User: The target is ribonuclease VapC: MILLDTSAAIPIRDAHPAILLRAAEWTVASISVVTEIELEGGVVSDPAQSSRRRARLDLLLTQVRVLPFQRDAVRVYRAIVEASGFSRRKVIDCMIAATAIVHDLPLATLNPGDFKDIPGLSVENWGVS

The starting nanobody, numbered sequentially like the target, is: EVQLVESGGGLVQPGRSLTLSCAASGFTSDTDIMGWYRQAPGKQRELVAAILEGKTIYADSVKGRFTISRDNAKNSIYLQMNSLRPEDTALYYCAIFDPEESPLPLVDNMTYWGQGTQVTVSS

Computed backbone of the complex, before any changes:
Amino acid sequence: MILLDTSAAIPIRDAHPAILLRAAEWTVASISVVTEIELEGGVVSDPAQSSRRRARLDLLLTQVRVLPFQRDAVRVYRAIVEASGFSRRKVIDCMIAATAIVHDLPLATLNPGDFKDIPGLSVENWGVS
Amino acid sequence: EVQLVESGGGLVQPGRSLTLSCAASGFTSDTDIMGWYRQAPGKQRELVAAILEGKTIYADSVKGRFTISRDNAKNSIYLQMNSLRPEDTALYYCAIFDPEESPLPLVDNMTYWGQGTQVTVSS
Repeated sequence: MILLDTSAAIPIRDAHPAILLRAAEWTVASISVVTEIELEGGVVSDPAQSSRRRARLDLLLTQVRVLPFQRDAVRVYRAIVEASGFSRRKVIDCMIAATAIVHDLPLATLNPGDFKDIPGLSVENWGVS
Repeated sequence: EVQLVESGGGLVQPGRSLTLSCAASGFTSDTDIMGWYRQAPGKQRELVAAILEGKTIYADSVKGRFTISRDNAKNSIYLQMNSLRPEDTALYYCAIFDPEESPLPLVDNMTYWGQGTQVTVSS
């Protein structure tokens, strides 16, 4: 099972060719509820694309496992922030990383630099190379 | 209606080669993913190789031994299987994924499946 961060989930929702092929290697995909929150925000934030994004997100949510963010992930989140420093800009990424660690899942991302040096995190680089 | 017909399976000795072919009838798009999947007895169906617009992916177990190719003019894909091993024994399926129908190209979300062609690798 793979955990998709928000940077991977967006182009999957939008059927971008390069990232779709990377997802085909897996039998089960998941997202954090934190990523679900971000995707819901994306539906309403751009009125011109809202209807299309709603339809695509509804389909995506029927096909991924949505993982909860619970207190065990809060403890892991604290350890990450203690090691790398607190930044309001990185709260969402650290919560997603904590979810991956708690569930012992590799994390797929287009931005592997955002997750560097996090102990116990396995990162799948789906970025352009 | 899209139909997929696999061919080229058979019984071969370890270390030998086979080429599988899959012909798609009906309309397909250049944005469709086409791929090969396999299912061994008692195992789940798994990805072998997939191709989209010249880019390819392979299961780790077949990298360096298998090559997928696509001929858009013939609506066909091929799987060149070299250095075959007993663990490659399986029913091999051709599949198409239409990203308009589904966002995730997981094995359970493929749009069309062929009937499969058997590959048996034994002494």

All structures and binding outcomes here are computed rather than measured.

Does the T56M, L104H, L106Y candidate hold onto the target as well as the starting design?

Model: No, it is predicted to hold on far less well. In the parent, binder L104 lies against target I12, A29, L60 and Q63, and binder L106 against target T27 and V28. Histidine may be too polar for the first, largely hydrophobic patch, but the candidate has no reliable pose to inspect.

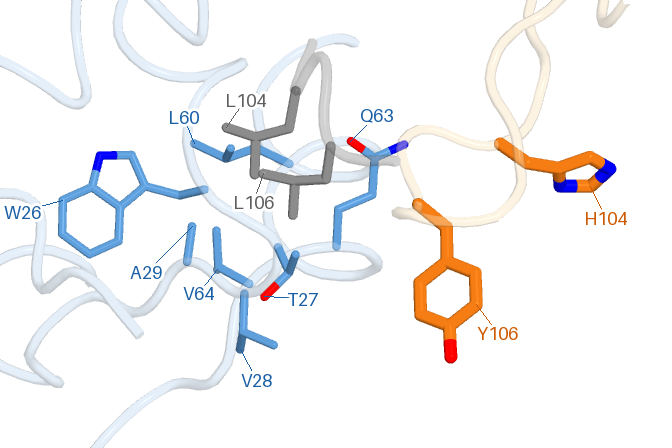
L106Y and L104H are overlaid on the parent's pose near target V28, A29 and L60, with old side chains gray, new ones orange and target residues blue. In every panel, a dashed line is a polar contact in that particular model; a bond that most other predictions lack is treated as absent in the text.

User: What do L52M, E100R and S102Y do to the strength of the complex?

Model: They weaken it in the prediction. Binder M52 adds target L20 to its contacts, R100 stays peripheral, and Y102 rests on target Q63 without serine's hydrogen bond. That loss may contribute, though no substitution is isolated.

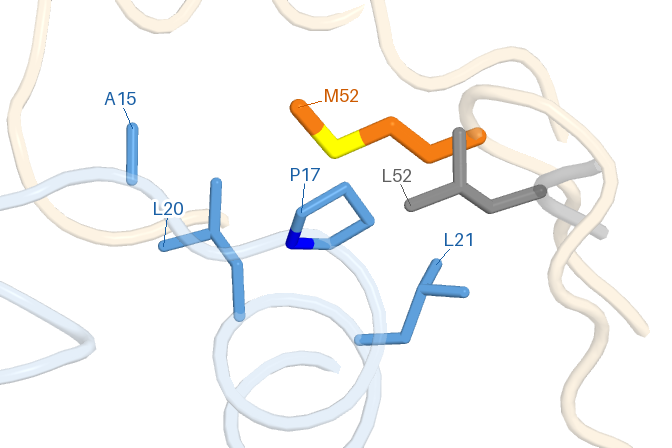
L52M is shown with target P17, L20 and L21.

User: Do I33Y and P105I weaken or strengthen the grip?

Model: They weaken the predicted grip. Binder Y33 keeps target L21 but loses L20, while binder I105 only grazes the helix where proline met target L20, A23 and A24. Both replacements seem to fit this nonpolar face less closely.

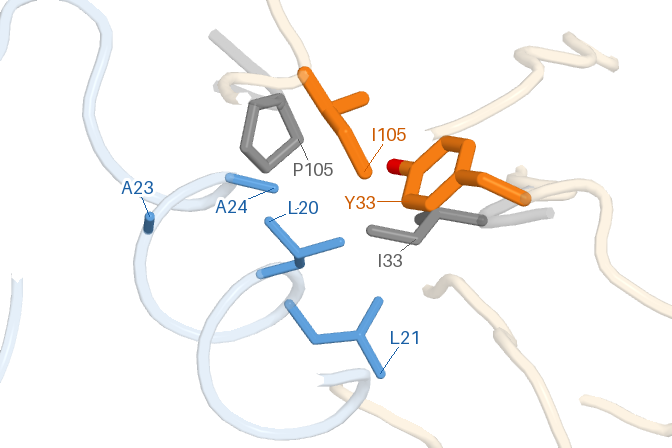
P105I and I33Y appear beside target L20, L21, A23 and A24.

User: Is the L52I, I57V, S102G candidate better, worse or the same as the parent?

Model: Far worse, by prediction. Binder I52 keeps its partners, but the shorter V57 loses target A24, and binder G102 gives up the hydrogen bond to target Q63. Binder I33 also leaves target L21, so several small losses may add up.

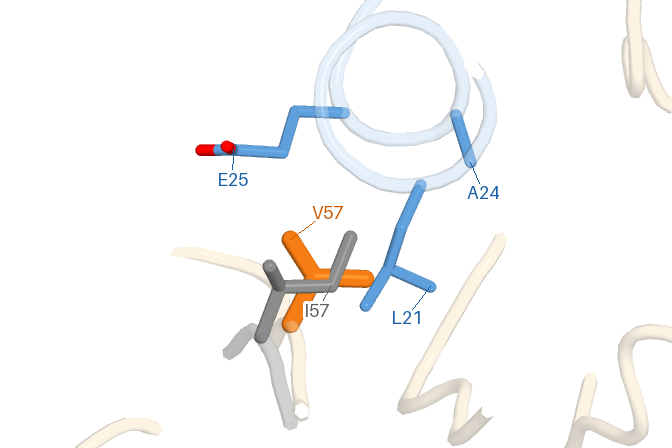
I57V is shown with target L21, A24 and E25.

User: Would I33L with L106T be preferred over the parent?

Model: Yes, it is predicted to bind far better and becomes the parent. In CDR1, L33 keeps target L20 and L21. In CDR3, T106 adds target W26 to T27 and V28. Framework Y37 gains a hydrogen bond to the target's A24 backbone, although some packing elsewhere is lost. Threonine favors extended conformations and may suit the neighboring target strand, but either substitution could be responsible.

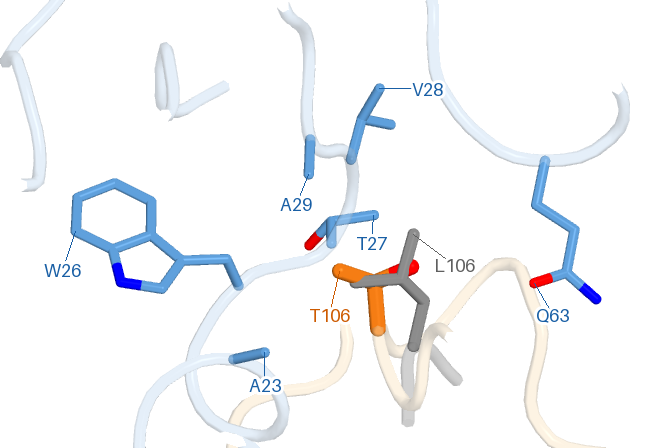
L106T appears beside target W26, T27 and V28.

User: With E100F and V107I, does the binder still hold on as well?

Model: Yes, about as well in the model, and the parent stays. Binder I107 retains the backbone hydrogen bond with target W26 and adds packing there. Binder F100, like the glutamate, only brushes target R56, which may explain why such different chemistry matters little.

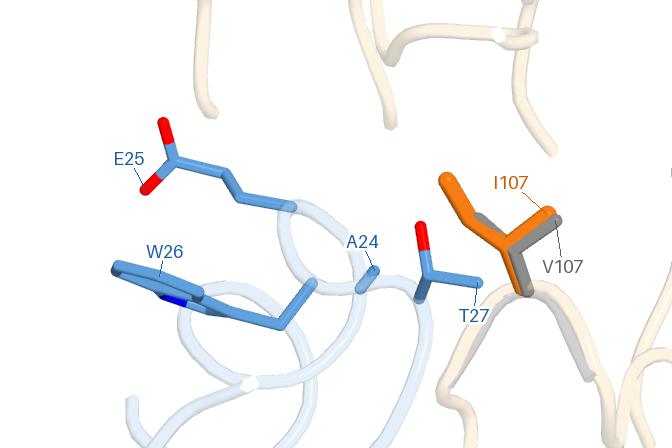
V107I is shown with target W26 and T27.

User: What do L52M and D108N do to the complex's strength?

Model: Nothing notable is predicted, so neither is kept. Binder M52 covers target P17, L20 and L21 just as leucine does. Binder N108 loses packing against target T27 and V28 but preserves the backbone hydrogen bond to T27, suggesting that aspartate's charge is dispensable.

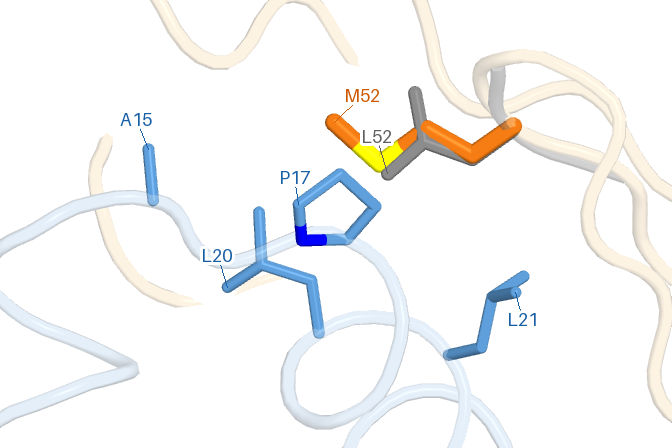
L52M appears beside target P17, L20 and L21.

User: Do I57R, T106L and D108N loosen or tighten the grip?

Model: They loosen the predicted grip greatly. Binder R57 forms a salt bridge with target E25, though near the like-charged R22. Binder L106 reaches target A29, but binder N108 loses all steady contact, including its backbone bond. Since D108N is tolerated in the previous candidate, the bulkier leucine may be disturbing the backbone pairing.

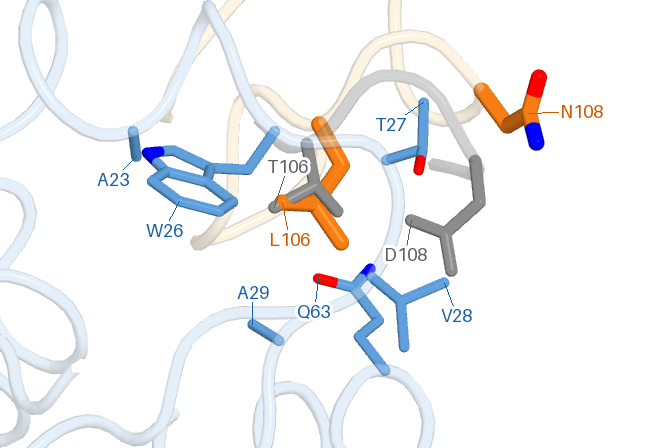
T106L and D108N are shown with target W26, T27, V28 and A29.

User: How does the P105I, V107Q, D108Y candidate compare with the parent?

Model: Its predicted binding is far worse. Binder positions 107 and 108 lose their backbone hydrogen bonds to target W26 and T27, and binder I105 trades target A23 for A24. Such bonds depend on main-chain alignment, so removing the rigid proline or enlarging its neighbors may distort the loop.

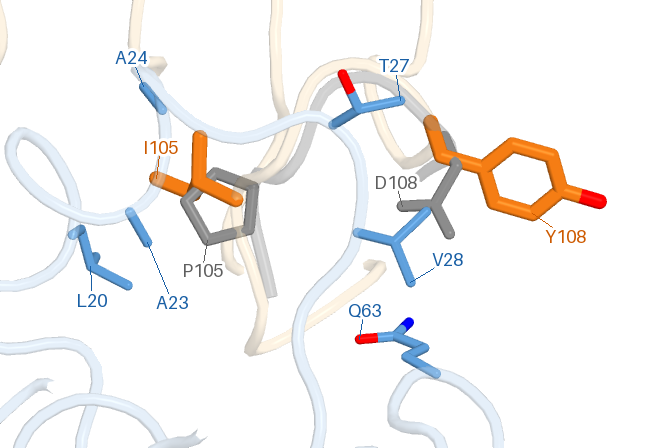
P105I and D108Y appear beside target L20, A24 and T27.

User: Would A50W, I51W and E100W be preferred for engaging the target?

Model: No, the parent is expected to bind far better. Binder W50 gains packing on target L21 and A24, but binder L33 and L52 both lose target L21. Binder W51 has no stable contact and W100 remains marginal. The added CDR2 bulk probably crowds out existing packing.

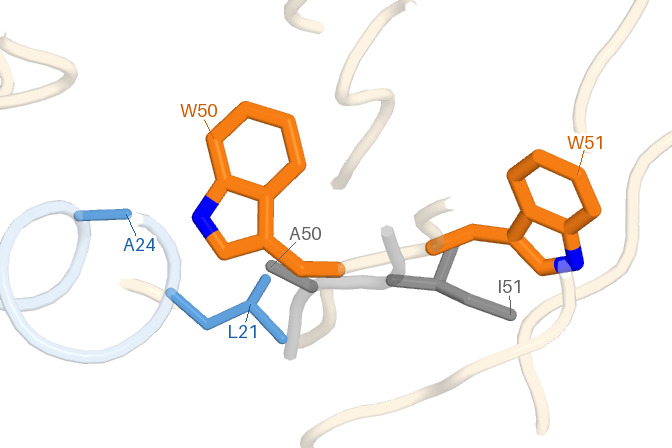
A50W and I51W are shown with target L21 and A24.

User: Does the L33S, S102W, L104E candidate hold on as well as the parent?

Model: No, its computed hold is far weaker. No dependable pose emerges, so any explanation is tentative. Serine removes much of the binder's nonpolar surface facing target L20 and L21, while glutamate would put a charge among target A29, L60 and V64.

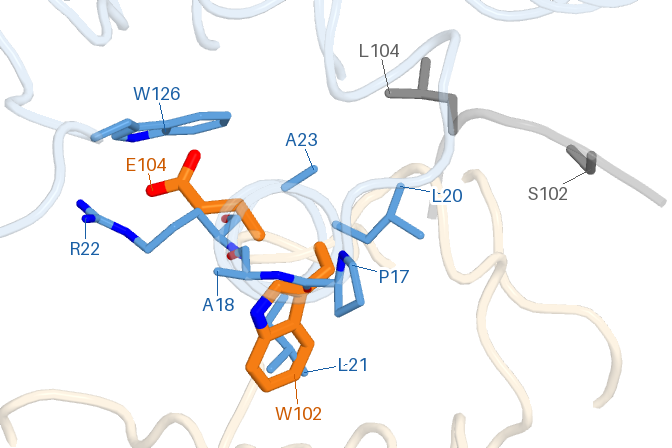
L104E and S102W are overlaid on the parent's pose, with target P17, L20 and L21 among the residues drawn.

User: What effect do T56V and P105V have on the complex?

Model: They are predicted to weaken it greatly. Binder position 56 hardly reaches target L21 either way. Binder V105 gains a backbone hydrogen bond with target A24 but leaves A23, and binder L33, P103 and L104 each lose a contact. Proline's value may lie in shaping the loop for its neighbors.

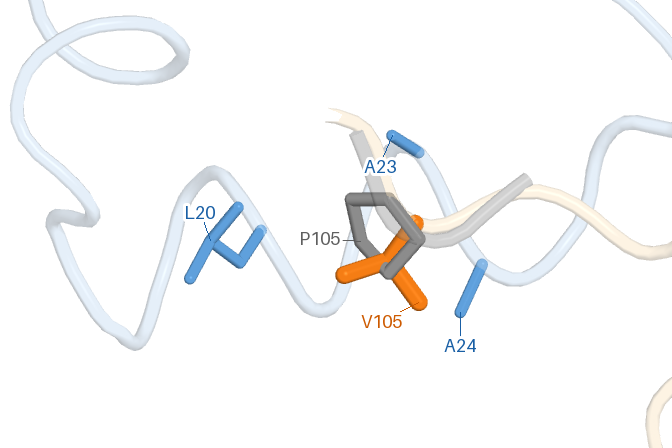
P105V appears beside target L20, A23 and A24.

User: Do S102N and T106R weaken or strengthen the grip?

Model: They weaken the modelled grip. Binder N102 still hydrogen-bonds to target Q63, whereas binder R106 loses threonine's packing along target W26, T27 and V28. The bond from binder Y37 to target A24 also disappears. The long, charged arginine is the likelier cause.

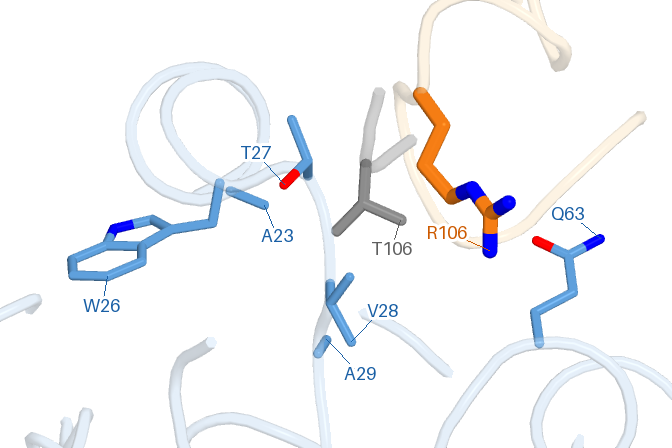
T106R is shown with target W26, T27, V28 and Q63.

User: Is E53I with K55L better, worse or the same for binding?

Model: About the same in the prediction, so the parent stays. Binder L55 meets target P17 and A18 as lysine does, and binder I53 touches target P17 more lightly than glutamate. Extra hydrophobicity seems to offer little at this end of the helix.

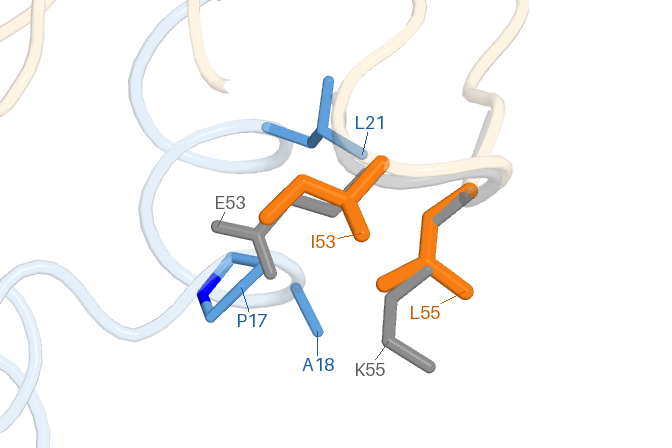
K55L and E53I appear beside target P17, A18 and L21.

User: Would Y58R with T106W be preferred over the parent?

Model: No, predicted binding strongly favors the parent. Binder W106 adds hydrogen bonds to the target backbone at A23 and W26, while binder R58 loses tyrosine's faint contact with target E25. Binder Y37, L47 and K55 also lose contacts, so accommodating the large ring may shift the rest of the nanobody.

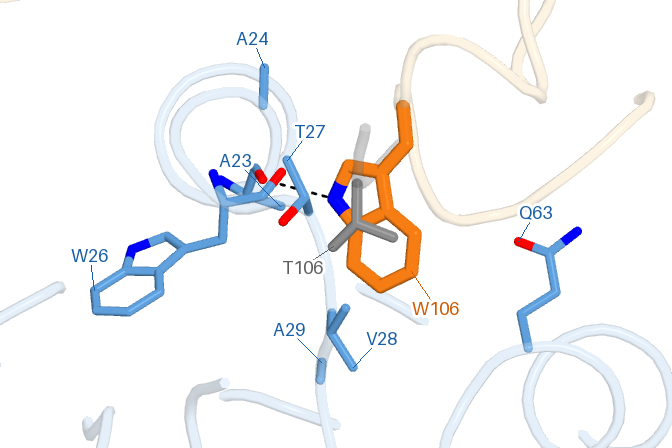
T106W is shown with target A23, W26, T27 and V28.

User: Does the I57R, S102G, V107I candidate hold on as well as the parent?

Model: Yes, it is predicted to hold on better and becomes the parent. Binder R57 keeps isoleucine's packing and adds a salt bridge to target E25, despite nearby R22. Binder I107 adds packing on target W26. Binder G102 loses its hydrogen bond to target Q63, but the backbone of binder E101 supplies one, perhaps helped by glycine's flexibility. Each substitution also occurs in an earlier candidate that brings no gain, so context appears to matter.

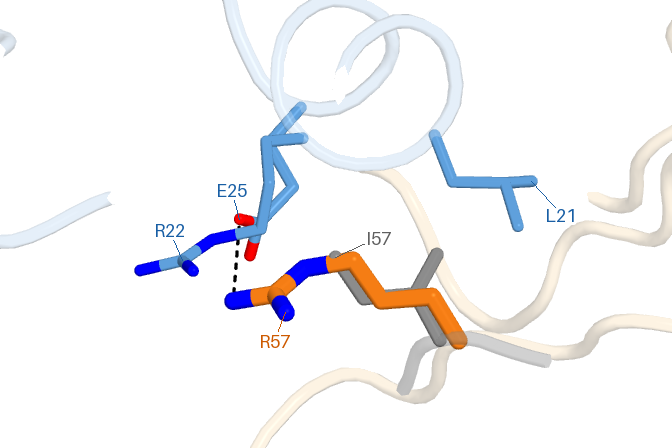
I57R appears beside target L21, R22 and E25.

User: What do L33F, R57F and P103W do to the strength of the complex?

Model: They sharply reduce its predicted strength. Binder F33 loses target L20, and binder F57 cannot form the salt bridge. Binder W103 touches more of the target than proline does, but its neighbor L104 loses target A29, L60 and V64. The ring's new contacts may come at the expense of a well-seated leucine.

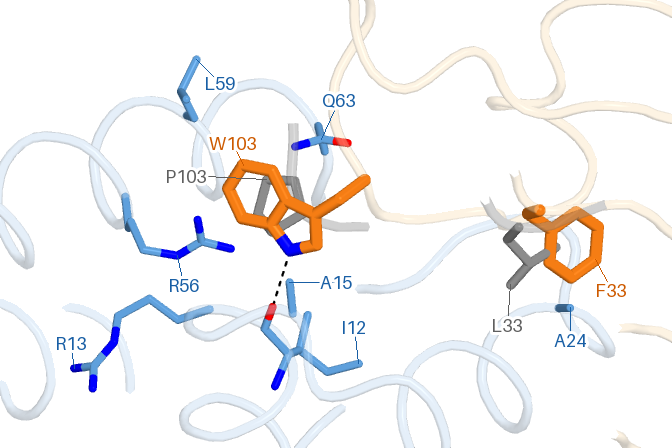
P103W and L33F are shown with target I12, R13, A24 and L59.

User: Do L33Y, E53D and R57P loosen or tighten the grip?

Model: They loosen it in the prediction. Binder D53 keeps target P17, but binder Y33 loses target L20. Binder P57 retains only target L21, giving up R22 and the E25 salt bridge. Reduced coverage of the helix plausibly explains the decline.

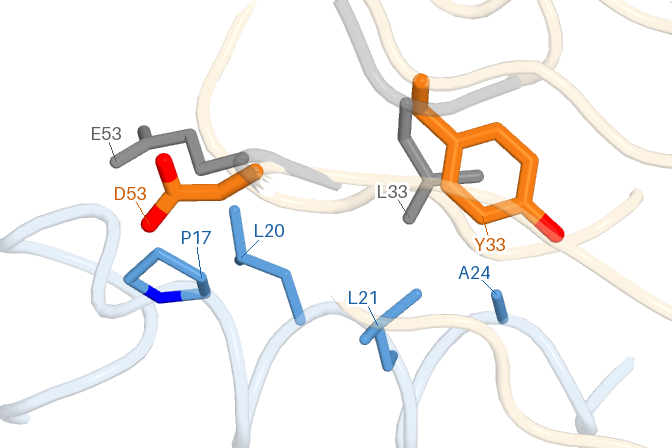
L33Y and E53D appear beside target P17, L20, L21 and A24.

User: Which design is best overall?

Model: The one carrying I33L, I57R, S102G, L106T and V107I, predicted to bind far better than the start: EVQLVESGGGLVQPGRSLTLSCAASGFTSDTDLMGWYRQAPGKQRELVAAILEGKTRYADSVKGRFTISRDNAKNSIYLQMNSLRPEDTALYYCAIFDPEEGPLPTIDNMTYWGQGTQVTVSS

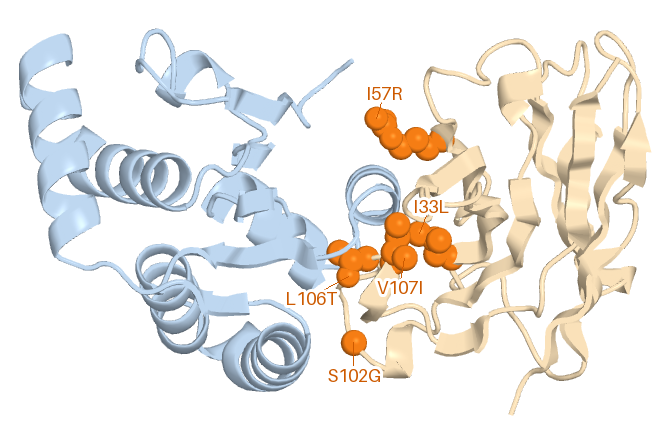
The whole final complex shows the target in pale blue and the binder in pale orange, with side chains that differ from the start as orange spheres.

User: What does this target want from a binder?

Model: The predictions favor medium-sized nonpolar side chains against target P17, L20 and L21, supplied by binder L33 and L52, with methionine tolerated at 52. Alongside them, binder R57 pairs with target E25, and binder Y37 bonds to the target's A24 backbone.

In CDR3, they favor prolines at 103 and 105 flanking L104, which sits among target I12, A29, L60 and V64. A compact threonine follows at binder position 106, then valine or isoleucine at 107, with the backbones of 107 and 108 paired to target W26 and T27. Binder positions 53, 55 and 100 look more permissive.

They disfavor aromatics at binder position 33, tryptophans at 50 and 51, polar residues at 104, larger side chains at 106 and replacement of either proline. Because the substitutions come in groups, these preferences are inferences, but new contacts repeatedly fail to help when the existing packing or backbone pairing is disrupted.